Sequence edits in a minibinder against ribosomal protein uL14

The target was large ribosomal subunit protein uL14 from unclassified Mycoplasmatales: MFQNESRLLVVDNSGAKELLVIRCLGGSNRKFSRIGDRVIATVKKAKPHGNTEKGEIVMALIIASKKGLCRPNSSFINFSKNCAILIRKEERRKKDKGQPFRPIGTVISVPVLREFKEWGYGEKFFEKVNDLVWI

The starting design was an 85-residue minibinder: SEDEAYYNLYLFAVAVYEGDIEKVLEMLEKLKGPLGRRLIVRFLKQRFSSPEFVQEMMKTPERRAFMKSLIKALKEKGLLDKVLQ

Predicted complex (target, then binder):
Amino acid sequence: MFQNESRLLVVDNSGAKELLVIRCLGGSNRKFSRIGDRVIATVKKAKPHGNTEKGEIVMALIIASKKGLCRPNSSFINFSKNCAILIRKEERRKKDKGQPFRPIGTVISVPVLREFKEWGYGEKFFEKVNDLVWI
Amino acid sequence: SEDEAYYNLYLFAVAVYEGDIEKVLEMLEKLKGPLGRRLIVRFLKQRFSSPEFVQEMMKTPERRAFMKSLIKALKEKGLLDKVLQ
Repeated sequence: MFQNESRLLVVDNSGAKELLVIRCLGGSNRKFSRIGDRVIATVKKAKPHGNTEKGEIVMALIIASKKGLCRPNSSFINFSKNCAILIRKEERRKKDKGQPFRPIGTVISVPVLREFKEWGYGEKFFEKVNDLVWI
Repeated sequence: SEDEAYYNLYLFAVAVYEGDIEKVLEMLEKLKGPLGRRLIVRFLKQRFSSPEFVQEMMKTPERRAFMKSLIKALKEKGLLDKVLQ
């Protein structure tokens, strides 16, 4: 029995609609996906004729969660749904710095927390995403 | 590590989708440990039980040749019987 069987709404234009998490990367004992976690997931719903098919295994980045995040100034931000975007590993040149993953889509339909810049998902990571809104 | 095994499963699944037998063989070697073998079996068992997947893989000579090579590789790794259970 997997403890990481959470459902995620896909909020990019990659072709997937809904994911089932099979592994949260970053630790063997994690029970819960958090905002900023990368996950391995299966596609449970997909758009017709999209680039992603039901039953495929994909990598995703958690963009939003119902549990949310508490910021240092004691403000709290949470979301109505658990949301993710699809990412893929890009081939890197030796002089490239940072993590090798990039969004598959070009549109993200929710605002992205500015904390992602601190977590290594800054402007370069999102360079192909149009009209990104930071919050 | 477990994270490495799940990442390699992802790469394996992409290779199967693309029909890239060279990458499939590479990933089978990287997934030869006990966790990797379990993940491959679970994934392929799910895929081979899907009529839609089987129909797609039988459509073209290239897809059929890929499936032949995949089945041969699974037999050589001792995984074929478990996948077909």

The site lay on the target's strands and adjoining loops, taking in I22 to G27, I40, N51, E53 to M59, I87 to K89, and F101. The structures, and the effect of every edit, were inferred from computer predictions rather than measured. Each mutant was made from, and compared with, the best design so far, here called the parent sequence.

1. Y6M replaced a tyrosine in binder helix 1, at a stage when the binder had no reliable placement on the target. The mutant was predicted to stick less well than the parent sequence and was dropped. Its placement was also uncertain, so no contact explained the loss.

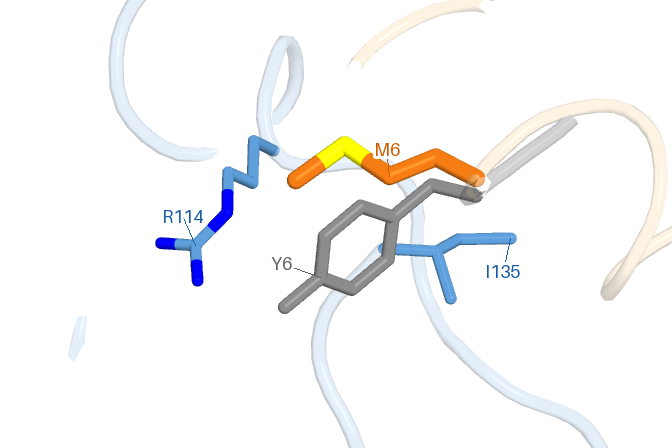
Y6M near target R114 and I135, with the old binder laid onto the new pose, the old side chain gray, the new one orange and target residues blue. In every panel, a dashed line is a polar contact in that particular model; the description keeps to bonds found in a majority of the models.

2. Y17H changed another helix 1 tyrosine whose partners could not be assigned. The modeled complex suggested much tighter binding, and the edit was kept. The binder now had a defined position, with H17 lying against target E56 and hydrogen-bonding to it. The compact, polar imidazole probably suited that carboxylate better than the longer phenol.

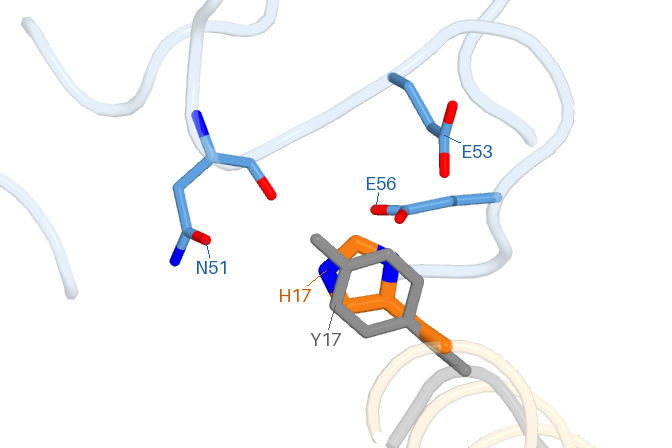
Y17H with target N51, E53 and E56.

3. R42D reversed the charge of a helix 3 residue that rested on target F2. Predicted affinity rose sharply, and this mutant became the parent sequence. D42 made no lasting contact, binder Y6 also left F2, and binder Q46 settled against target G55. The gain may have come from reseating the binder, or from removing positive charge near a basic target.

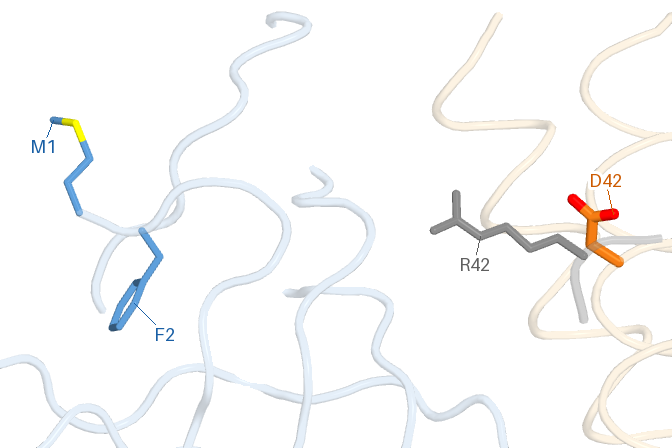
R42D with target M1 and F2.

4. F43H and R47Q came together in helix 3. F43 had leaned on target I57, while R47 had formed a salt bridge with target E53, hydrogen-bonded to the K54 backbone and lain against G55. Predicted binding was impaired, and the pair was dropped. H43 still met I57, but Q47 only grazed G55 and E56. Binder Q46 gained a hydrogen bond to the G55 backbone, and binder H17 lost its packing against E56. The missing salt bridge was a plausible cause, though this mutant could not separate the edits.

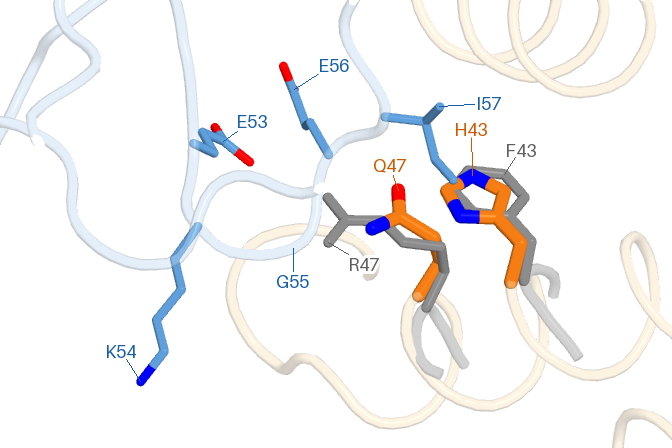
R47Q and F43H with target E53, K54, G55, E56 and I57.

5. R47S put serine in place of the same arginine, the partner of target E53, K54 and G55. This binder was predicted to stick far worse than the parent sequence. S47 had no stable partner, binder H17 let go of E56, and binder Q46 left G55. The long, charged side chain seemed to anchor its neighbors too.

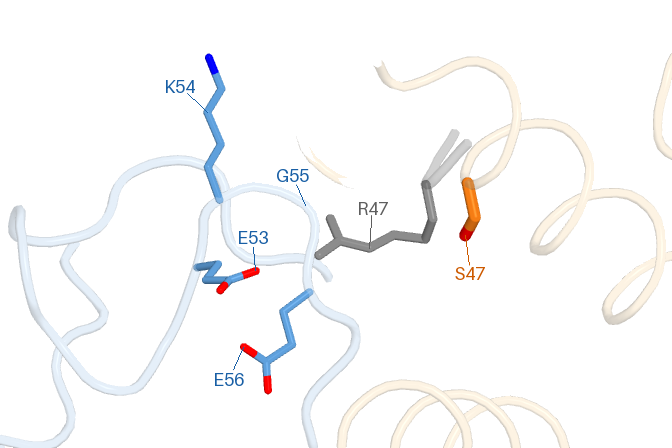
R47S with target E53, K54, G55 and E56.

6. E18Y, at a helix 1 position with no persistent contact, was paired with F43H, at the ring resting on target I57. The model suggested looser binding, and neither edit was kept. Y18 found no partner, and H43 stayed on I57. Binder Q46 gained a hydrogen bond to the target G55 backbone, but binder L9 lost I57. A more polar ring may have weakened this hydrophobic cluster, although F43H was not tested alone.

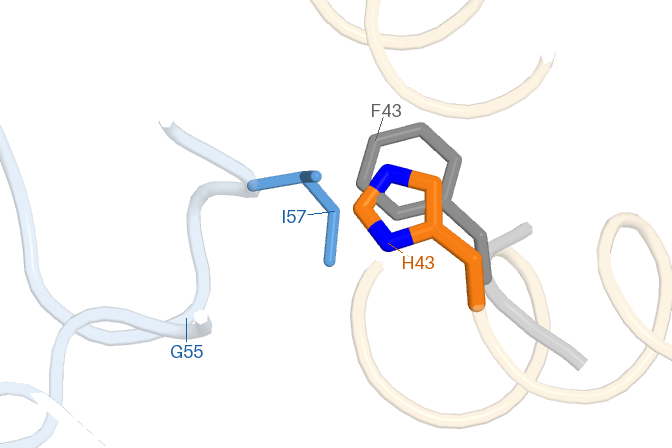
F43H with target G55 and I57.

7. R47Q, now by itself, replaced the arginine that engaged target E53, K54 and G55. Computed affinity moved downward, so the parent sequence stood. Q47 held nothing steadily, and binder H17 and Q46 lost target E56 and G55, respectively. Glutamine can donate hydrogen bonds, but presumably lacked the reach and charge needed here.

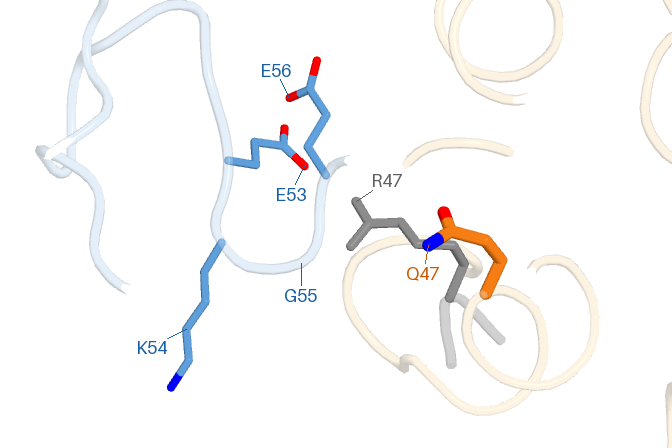
R47Q with target E53, K54, G55 and E56.

8. L9Y enlarged a helix 1 leucine that sat against target I57. Predicted binding was severely impaired, and leucine was retained. The mutant could not be placed with confidence, perhaps because tyrosine was too bulky for the space.

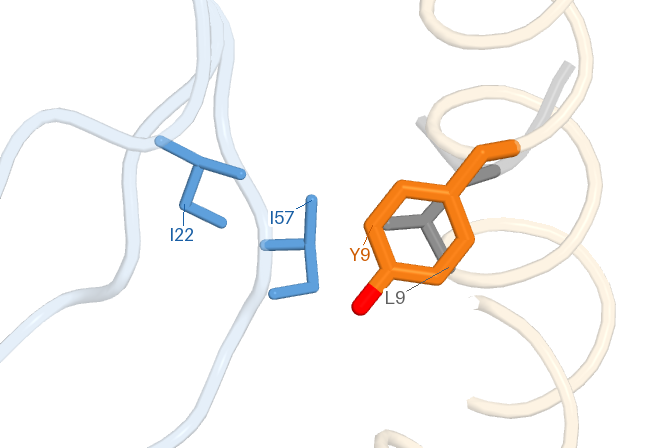
L9Y with target I22 and I57.

9. E18Y and R47Q combined edits at the uncontacted glutamate and at the arginine bridging to target E53. The mutant was predicted to hold the target far worse than the parent sequence and was discarded. Neither new residue made a lasting contact. Binder Y7 gained a hydrogen bond to target K89, but binder H17 lost its own to E56, and binder Q46 left G55. The contacts did not clearly explain why this fared worse than R47Q alone.

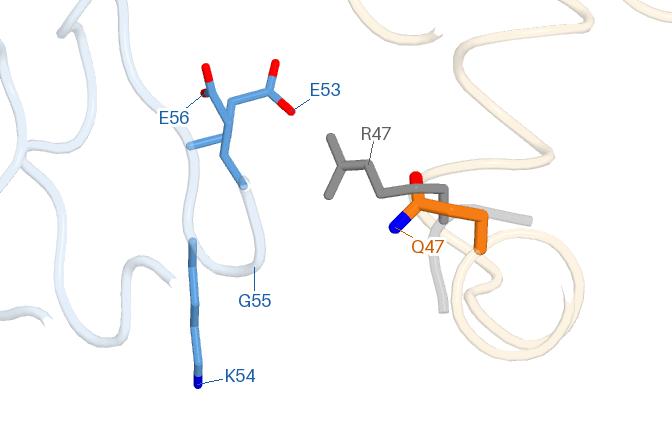
R47Q with target E53, K54, G55 and E56.

10. Y10E changed a helix 1 tyrosine nestled among target I40, I57, V58 and M59. Modeling suggested much looser binding, and the edit was rejected. No dependable binding position remained. Trading an aromatic ring for a carboxylate on so hydrophobic a patch probably cost both packing and hydration.

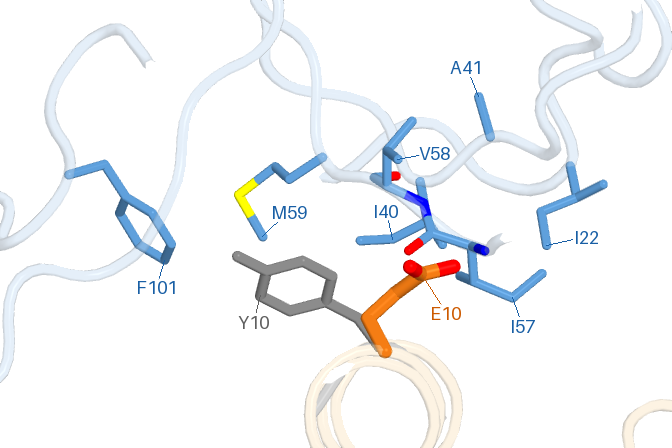
Y10E laid onto the earlier design's pose, with target I22, I40, A41, I57, V58, M59 and F101.

11. Y10V put a small hydrophobic residue in place of the ring on that same patch. Expected affinity fell steeply, and tyrosine stayed. The binder's position was again uncertain, which suggested that hydrophobicity alone was insufficient and that the ring's size and reach mattered.

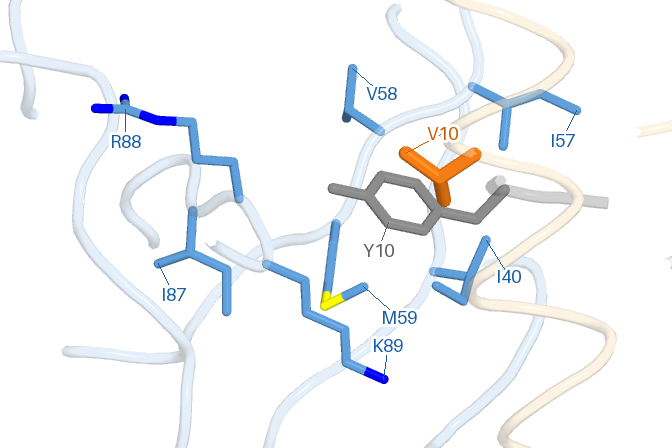
Y10V with target I40, I57, V58, M59, I87, R88 and K89.

12. V14D and E18Y altered helix 1 positions a turn apart, neither in steady contact with the target. Predicted binding was improved, and both edits entered the parent sequence. D14 formed a salt bridge with target R88, and both D14 and Y18 lay against that arginine. Binder Y7 and Q46 gained hydrogen bonds to target K89 and the G55 backbone, respectively, while binder Y10 lost I57. An acid and an aromatic ring are both natural partners for arginine and may have cooperated, so neither could take sole credit.

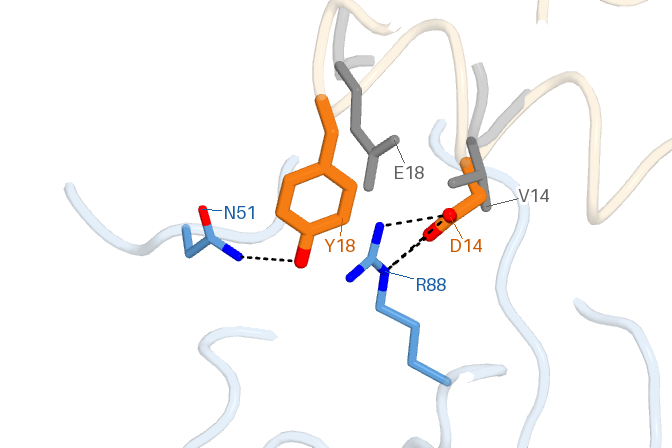
V14D and E18Y with target N51 and R88.

13. D3Q and L11D both fell in helix 1. D3 had made a salt bridge with target R23, touched L25 and hydrogen-bonded to the backbone of G26 and G27, whereas L11 only brushed target K89. The mutant was predicted to stick far worse than the parent sequence and was set aside. It had no reliable placement. Loss of the aspartate's hold on the loop was a likely cause, but the new charge at position 11 could also have hurt.

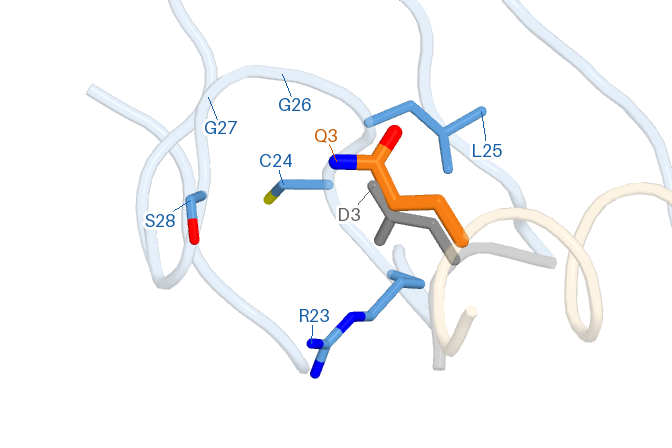
D3Q with target R23, C24, L25, G26, G27 and S28.

14. D20E lengthened an acid in a binder loop that had no regular target partner. The modeled complex suggested essentially unchanged binding, so the parent sequence stood. E20 just skimmed target R88, apparently too lightly to matter.

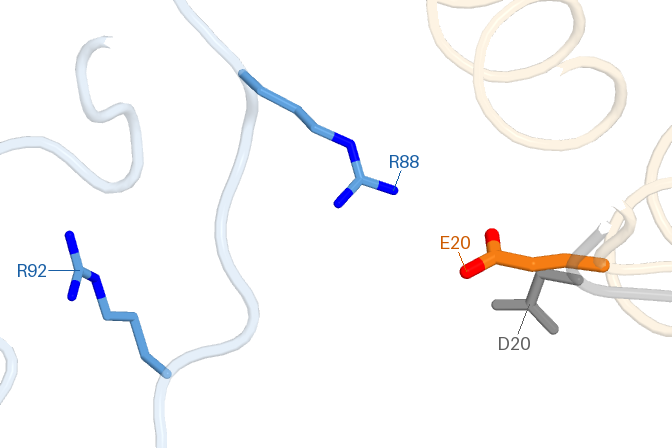
D20E with target R88 and R92.

15. F43Y added a hydroxyl to the helix 3 ring on target I57. Predicted affinity hardly moved, and the edit was not kept. Y43 preserved the I57 contact, and binder R47 gained packing against target G55. The ring seemed to do the work, with the hydroxyl merely tolerated.

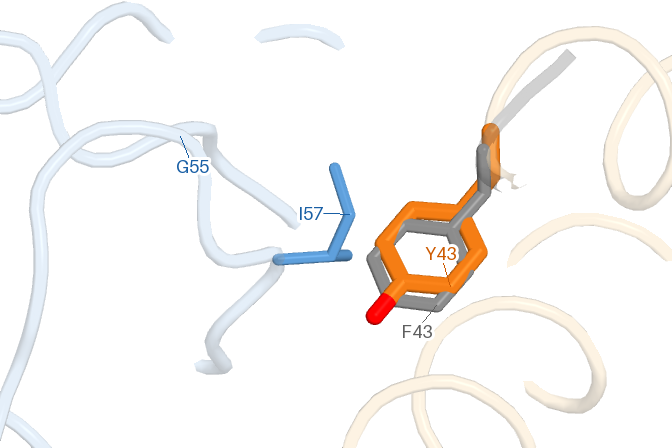
F43Y with target G55 and I57.

16. D14K reversed the charge of the aspartate paired with target R88. In the prediction, binding was greatly impaired, and aspartate was retained. K14 found no stable partner. Binder Y7 lost target K89 and F101, and binder Y10 regained I57 but lost its hydrogen bond to the K89 backbone. Repulsion from R88 probably displaced this part of the helix.

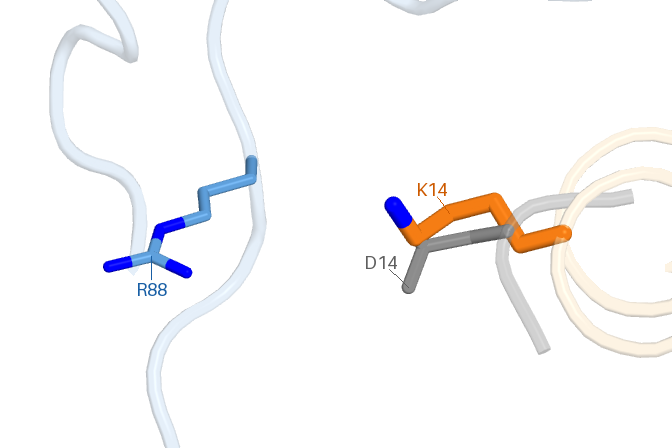
D14K with target R88.

The best design was mutant 12, carrying V14D, Y17H, E18Y and R42D. It had a confidently modeled interface and was predicted to bind far better than the start.

Its sequence was: SEDEAYYNLYLFADAVHYGDIEKVLEMLEKLKGPLGRRLIVDFLKQRFSSPEFVQEMMKTPERRAFMKSLIKALKEKGLLDKVLQ

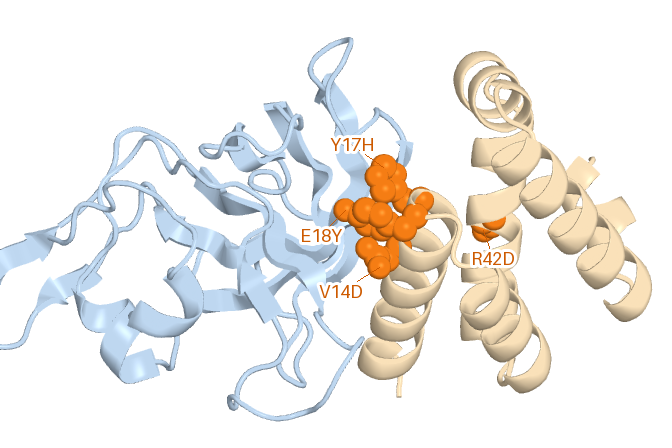
The final complex, with the target pale blue, the binder pale orange and side chains that differ from the start as orange spheres.

Against this target, the predictions favored a hydrophobic center with matched polar groups around it. At the center, a large aromatic residue at binder position 10 covered target I40, V58 and M59. Leucine at 9 and phenylalanine or tyrosine at 43 joined binder A13 around target I57, while binder Y6 rested on target I22 and R23, and binder Y7 on target M59 and F101.

Around that center, they favored aspartate at binder position 3 for target R23 and the G26–G27 backbone, aspartate at 14 together with tyrosine at 18 for R88, histidine at 17 for E56, and arginine at 47 for E53 and the K54 backbone. Aspartate was preferred to arginine at 42 despite making no lasting contact. The predictions argued against a small or acidic residue at 10, tyrosine's bulk at 9, a positive charge at 14, and a shorter, neutral side chain at 47.